User: The target is an RNase PH protein from Alphaproteobacteria, possibly a single domain: MSDKPDLVNLVNIFFQYAREGNFVELEAMMTDDIEIIESESLPFAGRYTGKKALQNLYTKIMPMLRISEVRQFNLMLGESSVCCEVELIPEGSDEVIELMEMYVFRGDKLCMIKPFYYNHDQVHAVAKANAS

The starting binder is a nanobody: EVQLVESGGGLVQPGGSLTLSCAASGFTHGIGLMAWYRQAPGKKRELVAGIFYSGVTFYADSVKGRFTISRDNAKNSVYLQMNSLRAEDTAVYYCAAMRRDPDNSFIMKLYWGQGTLVTVSS

Predicted complex (target, then binder):
Amino acid sequence: MSDKPDLVNLVNIFFQYAREGNFVELEAMMTDDIEIIESESLPFAGRYTGKKALQNLYTKIMPMLRISEVRQFNLMLGESSVCCEVELIPEGSDEVIELMEMYVFRGDKLCMIKPFYYNHDQVHAVAKANAS
Amino acid sequence: EVQLVESGGGLVQPGGSLTLSCAASGFTHGIGLMAWYRQAPGKKRELVAGIFYSGVTFYADSVKGRFTISRDNAKNSVYLQMNSLRAEDTAVYYCAAMRRDPDNSFIMKLYWGQGTLVTVSS
């Protein structure tokens, strides 16, 4: 067995803690300087930093997109990162929002999350429909 | 067996107040996200407010400043304090919790209570 961290297992543990609402253990998996980087062309664009970054991002996303279902699958291992396919299903919509999420590690700690949405116009349309 | 049970709905006059409660049972761990949604006749179900286990909250713009969500993690309960009620707040209010699909560990879904009716009328 390699002495390197099992990054796929770490991402699966991260997902488990997120699903359970175990934020103490989630934050323990992150570096103090963790960043979440949302593309400039998204309605929730920006860099979200620190161990509260994920929660802060979700306070923007949840009212904008009204997500009722999240699917995470097809984990792909890189040298210091894991990518996974994600599908977000807005409540009351036929839309399926597709993205890739890249989870970057420094050793065994998560230091960056970078989501890549396939269709930015779709995201804007969903957010606009929910704002009215 | 997981259950979400809402209570506190009723008839109230415009400008009045009402508190909704939701008790969650059958969970073996803390619930990461709990929320209130509402559905008025002929309209889509819409988000009202949500609260993470940590206590971080978010609100629909239409209710900010009038509604307050809170939770009691020891009881797995969530509450919605509704003030300055308006006719357009009339709806069935649903409690929701985000949890893993028992048939597919890669899927998280909102699970719903049966709803409680709030009518704002003079």
């Amino acid at each position: 067995m390699s002495d390197k961290p099992d990054l796929v297992n770490l991402v699966n543990i991260f997902f488990q803690y997120a699903r359970e609402g175990n934020f103490v253990e989630l934050e323990a998996m992150m570096t103090d300087d963790i960043e979440i980087i949302e593309s400039e062309s998204l309605p929730f664009a920006g860099r979200y930093t620190g161990k509260k970054a994920l929660q802060n991002l979700y306070t923007k996303i949840m009212p904008m997109l009204r997500i009722s279902e999240v699917r995470q699958f097809n984990l792909m291992l890189g040298e210091s990162s894991v990518c996974c396919e994600v599908e977000l299903i807005p409540e009351g919509s036929d839309e399926v929002i597709e993205l890739m999420e890249m989870y970057v590690f420094r050793g065994d700690k998560l230091c960056m999350i970078k989501p890549f949405y396939y269709n930015h116009d779709q995201v804007h349309a969903v957010a606009k429909a929910n704002a009215s | 067996e997981v259950q979400l049970v809402e209570s506190g709905g009723g008839l109230v006059q415009p400008g009045g107040s009402l508190t909704l409660s939701c008790a969650a049972s059958g969970f073996t761990h803390g619930i990461g996200l709990m929320a209130w949604y509402r559905q008025a006749p002929g309209k889509k179900r819409e988000l009202v407010a949500g609260i993470f286990y940590s206590g971080v909250t978010f609100y629909a713009d239409s209710v900010k400043g009038r509604f307050t969500i809170s939770r009691d993690n020891a009881k797995n309960s969530v509450y919605l304090q509704m003030n300055s009620l308006r006719a357009e707040d009339t709806a069935v209010y649903y409690c929701a919790a985000m949890r893993r699909d028992p048939d597919n560990s890669f899927i998280m879904k909102l699970y719903w209570g049966q709803g409680t009716l709030v009518t704002v009328s003079s």

Where do they meet?

Expert: The structures and binding effects here are all inferred by computation, not observed. Numbering is sequential along each chain, following no antibody scheme.

The binder's CDR2 covers target F23 and the helical stretch from Q55 to P63. CDR3 pairs backbone to backbone with the target strand from S68 to Q72 and also reaches target R19. The framework meets target P63, R66 and E91.

User: True or false: F58→S + F106→L would boost predicted affinity.

Expert: False; predicted affinity falls sharply. Binder F58 rests on target T59, M62 and P63, while binder F106 forms a backbone hydrogen bond with target Q72. The mutant cannot be placed reliably on the target. Losing the ring at 58 is a plausible cause, but the two mutations aren't separated.

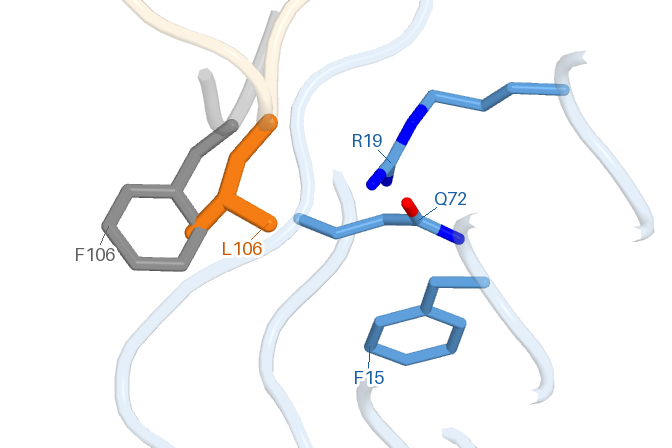
F106→L, with the old side chain in gray, the new in orange, and target F15, R19 and Q72 in blue. In every panel, a dashed line is a polar contact in that particular model; a bond that most other predictions lack is treated as absent in the text.

User: Would I107→M + M108→Q be expected to bind less well than the start?

Expert: Yes, far weaker binding is predicted. Binder I107 lies against target E69 and R71, and binder M108 leans on target R19 while pairing with the backbone of target V70. No dependable binding mode emerges for the mutant, and either mutation could be responsible.

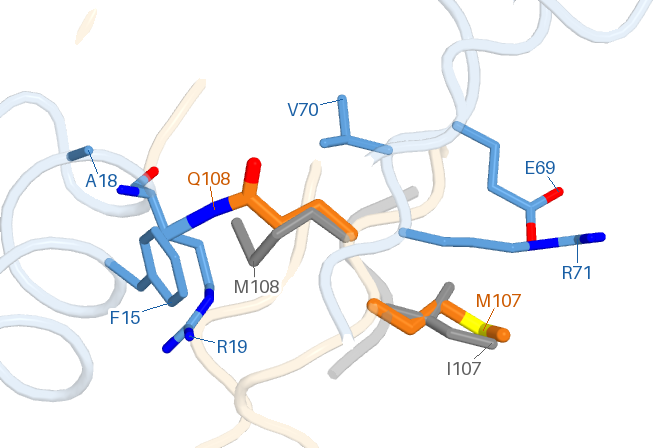
I107→M + M108→Q among target F15, A18, R19, E69, V70 and R71.

User: M108→D: good idea or bad idea for binding?

Expert: Bad idea; predicted binding drops steeply, again without a convincing placement. Methionine offers a long, nonpolar surface to target R19. Short, charged aspartate probably cannot replace it, even beside an arginine. The start remains the working design.

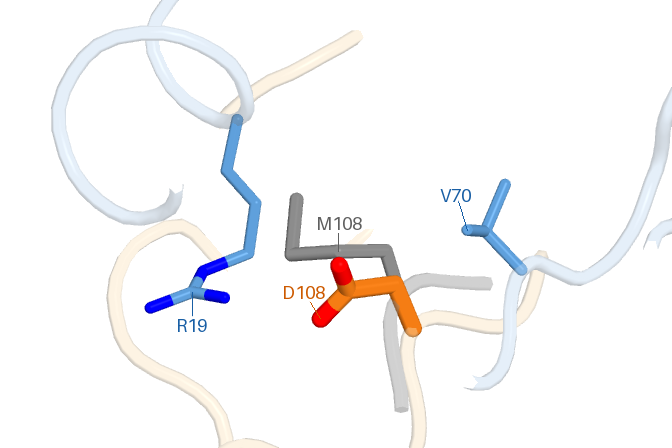
M108→D beside target R19 and V70.

User: True or false: R100→Q + F106→T would raise predicted affinity.

Expert: True, computed affinity goes up. Binder R100 puts a positive charge near target R19, whereas neutral glutamine only grazes it, probably relieving repulsion. Threonine at 106 keeps the backbone bond to target Q72 and adds contact with target F73. Neither mutation can take sole credit, and both enter the working design.

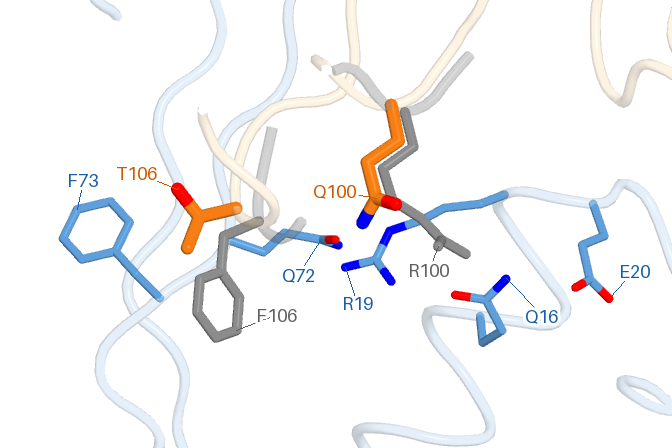
R100→Q + F106→T with target Q16, R19, E20, Q72 and F73.

User: Would one expect S105→Q to bind less well than the working design?

Expert: No, comparable binding is expected. Serine and glutamine both merely brush target R19, so the extra length seems to find nothing useful. Serine stays.

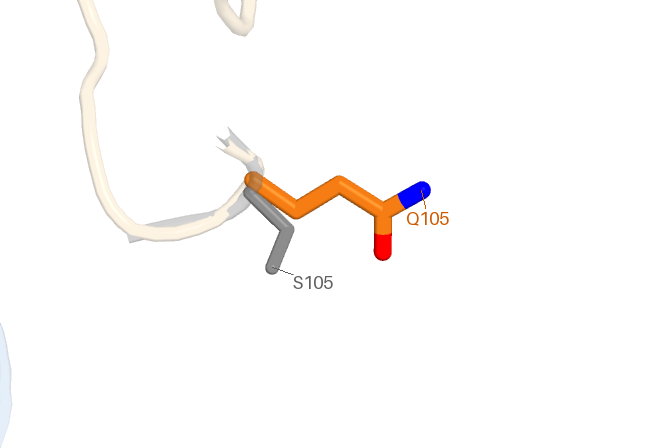
S105→Q, with no target residue near enough to draw.

User: Is F52→H a good idea or a bad one?

Expert: A bad one; modelled binding is far weaker. Binder F52 nestles against target F23 and Y58, and histidine keeps only Y58. Binder S54 also loses target F23, and binder F58 loses target T59. This aromatic patch seems to prefer the larger, less polar ring.

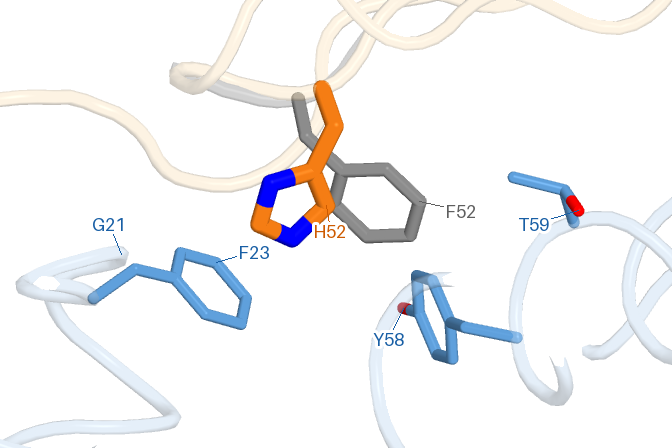
F52→H near target G21, F23, Y58 and T59.

User: True or false: G32→Q + L110→I would strengthen modelled binding.

Expert: False; predicted affinity goes down a long way. In CDR1, glycine skims target R19, E20 and G21, while glutamine presses on R19. Isoleucine keeps leucine's packing and backbone bond with target S68 and adds target M62 and I67. Elsewhere, binder Q100 gains target R19, but binder S54 and T106 lose target F23 and F73, respectively. The fit may be disturbed, though neither mutation can be singled out.

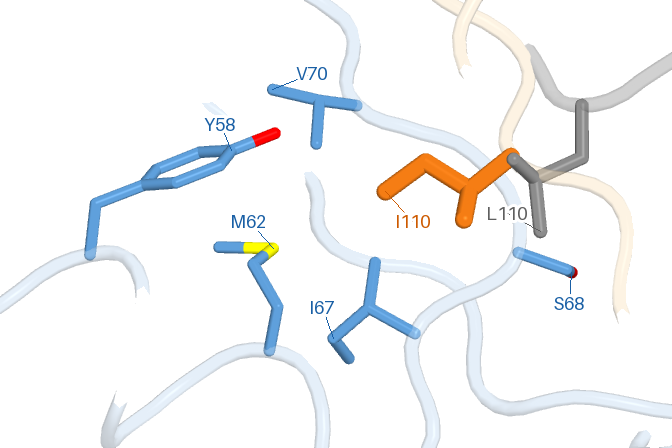
L110→I with target Y58, M62, I67, S68 and V70.

User: Is the T106→G mutant expected to bind less well?

Expert: No, similar binding is predicted. Glycine gives up contact with target F73 but retains the backbone bond to target Q72, suggesting that threonine's side chain contributes little. The working design keeps T106.

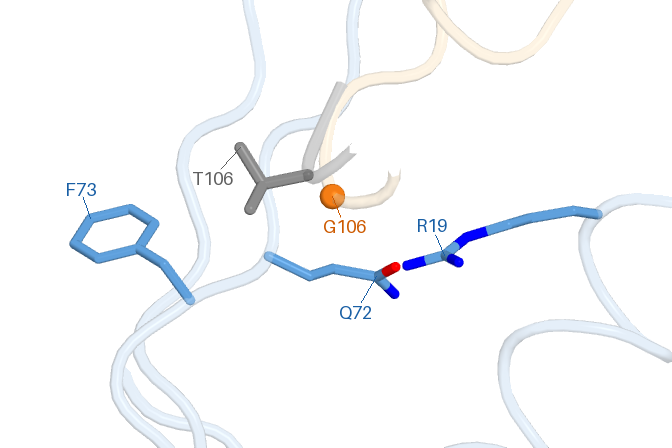
T106→G near target R19, Q72 and F73.

User: How about I107→Q, good idea or bad?

Expert: Bad idea; computed binding drops. Isoleucine spans target E69 and R71, but glutamine holds only R71, and binder T106 slips off target F73. A branched, nonpolar residue probably lies better against the carbon stems of those charged side chains.

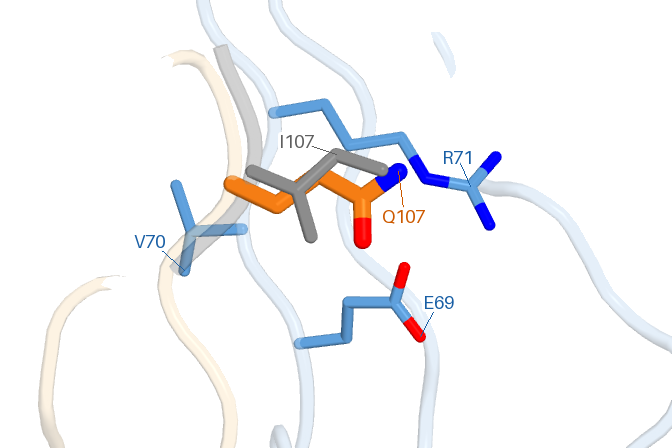
I107→Q alongside target E69, V70 and R71.

User: True or false: V56→I would improve computed affinity.

Expert: False; predicted affinity stays level. Valine sits at the fringe of target Q55 and T59, and the larger isoleucine settles onto Q55. Binder H29 gains target E20 while binder F52 loses target F23, so the changes may cancel. Valine stays.

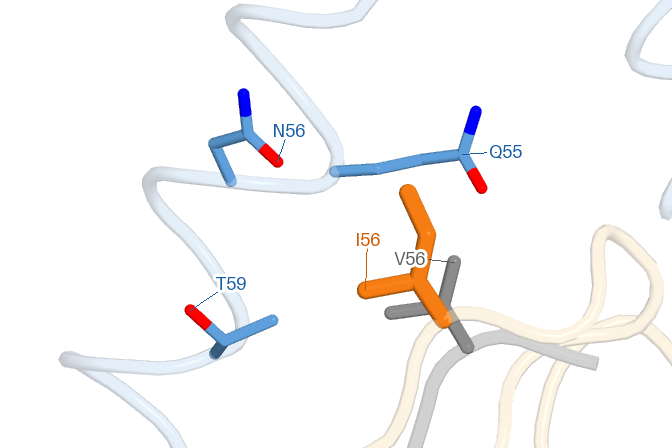
V56→I beside target Q55, N56 and T59.

User: Would one expect the Y53→L mutant to bind less well?

Expert: No, about the same binding is expected. In the working design, Y53 rests on target G21, whereas leucine only skirts target E20 and G21. The ring's contact appears dispensable, but leucine brings no advantage and is not carried forward.

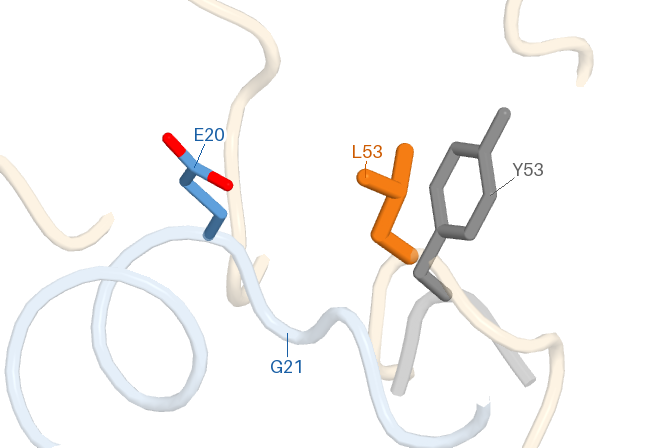
Y53→L next to target E20 and G21.

User: R99→S: good or bad for binding?

Expert: Good, predicted affinity rises. Neither residue makes lasting contact with the target. Binder M98 gains target S68, while binder T106 and I107 lose target F73 and R71, respectively. These contacts don't explain the gain, which may come from the shape or charge of CDR3. S99 joins the working design.

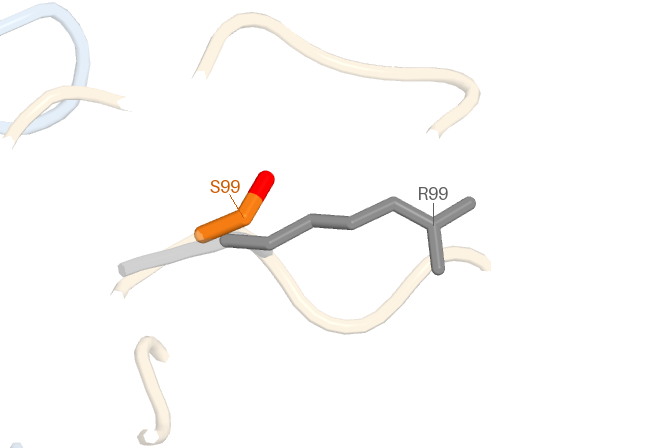
R99→S, with no target residue close enough to show.

User: True or false: G32→R would boost predicted affinity.

Expert: False; modelled affinity goes down. Where glycine hardly reaches the target, arginine presses against target R19, E20 and Y58 and hydrogen-bonds to that tyrosine. Crowding, lost backbone freedom or positive charge near R19 may outweigh the added contacts.

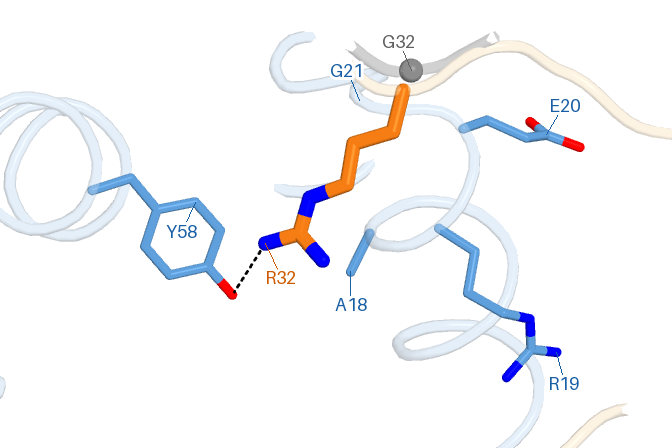
G32→R among target A18, R19, E20, G21 and Y58.

User: Would S54→P be expected to weaken binding?

Expert: Yes, weaker binding is predicted. Binder S54 makes a backbone hydrogen bond with target G21 and lies against target F23. Proline retains only a glancing contact with G21, plausibly because it lacks a backbone NH and constrains the loop.

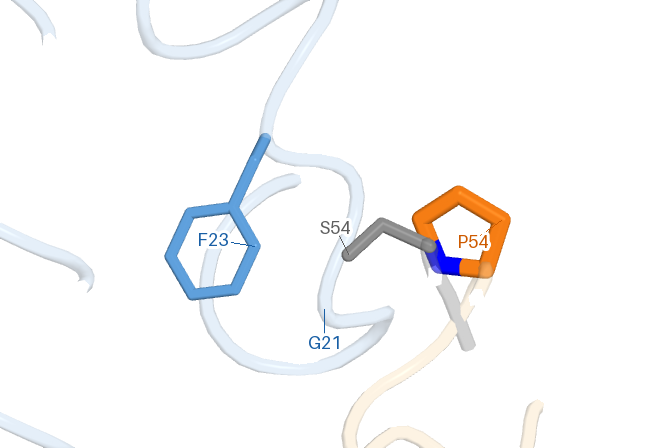
S54→P beside target G21 and F23.

User: And K109→R, good idea or bad idea?

Expert: Neither, really. Predicted binding holds steady. Both residues lie against target E69, and arginine adds a salt bridge to it, while binder Q100 gains contact with target R19. The bridge may only repay the cost of shedding water. Lysine stays.

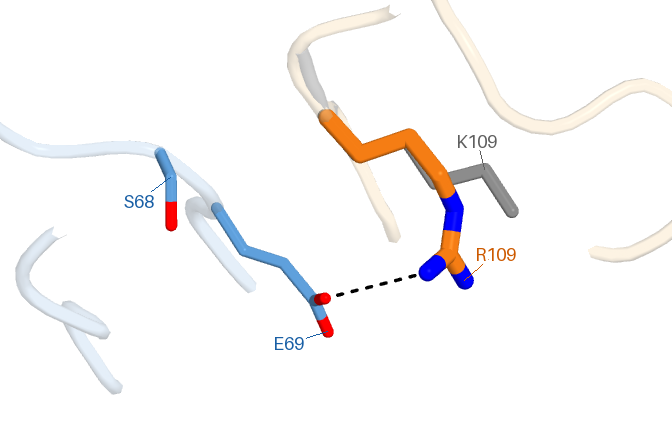
K109→R with target S68 and E69.

User: True or false: S105→E would increase modelled affinity.

Expert: True, predicted affinity goes up. Serine's backbone hydrogen bond to target R19 gives way to a faint contact, and binder T106 loses its backbone bond with target Q72. However, binder Q100 now hydrogen-bonds to target Q16 and leans on R19, and binder I107 regains target R71. Since glutamine at 105 makes no difference, albeit in an earlier working design, negative charge near R19 may be what helps. E105 is carried forward.

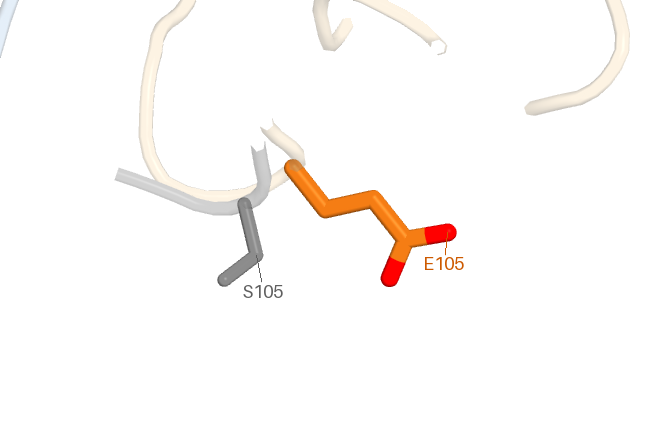
S105→E, with no target residue within drawing range.

User: Would one expect Y53→N to bind less well than this working design?

Expert: Yes, much weaker binding is expected. Asparagine trades tyrosine's packing on target G21 for a hydrogen bond to its backbone and contact with target F23. Binder S54 loses its own backbone bond to G21, although binder S54, E105 and T106 gain hydrogen bonds to target Q55, R19 and Q72, respectively. Since leucine is tolerated, a small polar residue may unsettle the loop, but the contacts don't account for so large a loss.

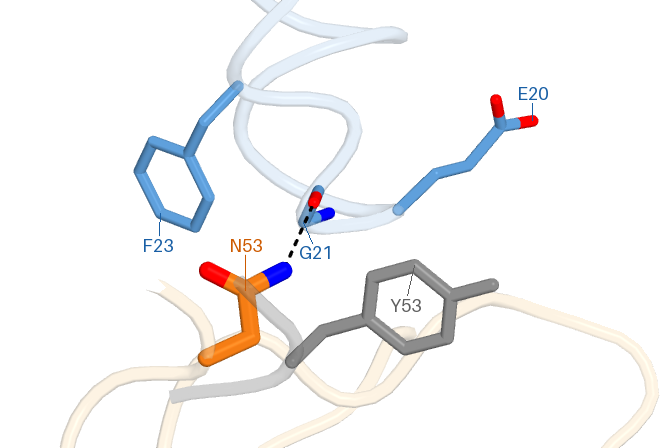
Y53→N near target E20, G21 and F23.

User: T57→P: good idea or bad idea?

Expert: Neither; computed binding is about level. Both residues only graze target T59. In the binder's framework, Y37 gains target E91 and L47 gains target R66, while R45 loses its backbone hydrogen bond to R66. The shifts seem to balance, and threonine stays.

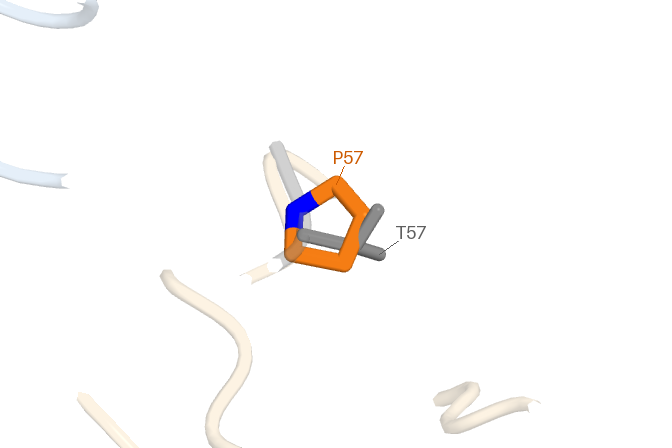
T57→P, with no target residue close enough to appear.

User: Which design ranks highest overall?

Expert: The one carrying R99→S + R100→Q + S105→E + F106→T, which has a confidently modelled interface and is predicted to bind far better than the start: EVQLVESGGGLVQPGGSLTLSCAASGFTHGIGLMAWYRQAPGKKRELVAGIFYSGVTFYADSVKGRFTISRDNAKNSVYLQMNSLRAEDTAVYYCAAMSQDPDNETIMKLYWGQGTLVTVSS

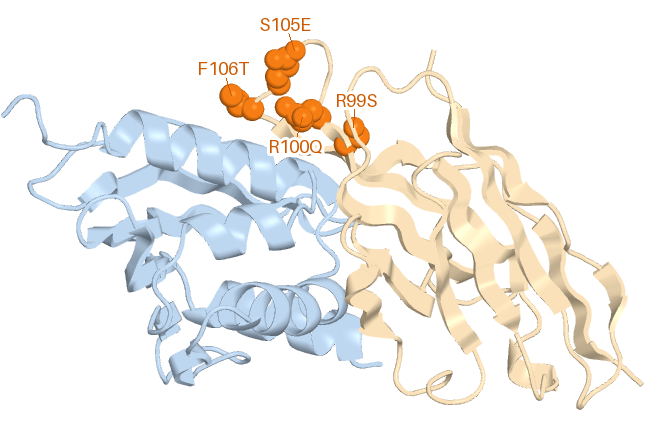
The final complex, with the target in pale blue, the binder in pale orange and side chains that differ from the start as orange spheres.

User: What does this target want from a binder?

Expert: The predictions favor a CDR3 that pairs with target V70 and S68 through the backbones of binder M108 and L110, with nonpolar side chains at 107 and 108. In CDR2, they favor F52 against target F23 and Y58, S54 bonded to target G21, and probably F58 on target T59, M62 and P63. Framework L47 and W112 rest on target P63 and E91, though neither is varied.

They also favor a less positive CDR3, perhaps because of target R19: every improving mutant removes an arginine or adds a glutamate. Binder positions 56, 57, 106 and 109 show some latitude. The predictions argue against polar replacements at 52, 107 and 108, asparagine at 53, proline at 54 and probably any long side chain at 32, even when it adds contacts.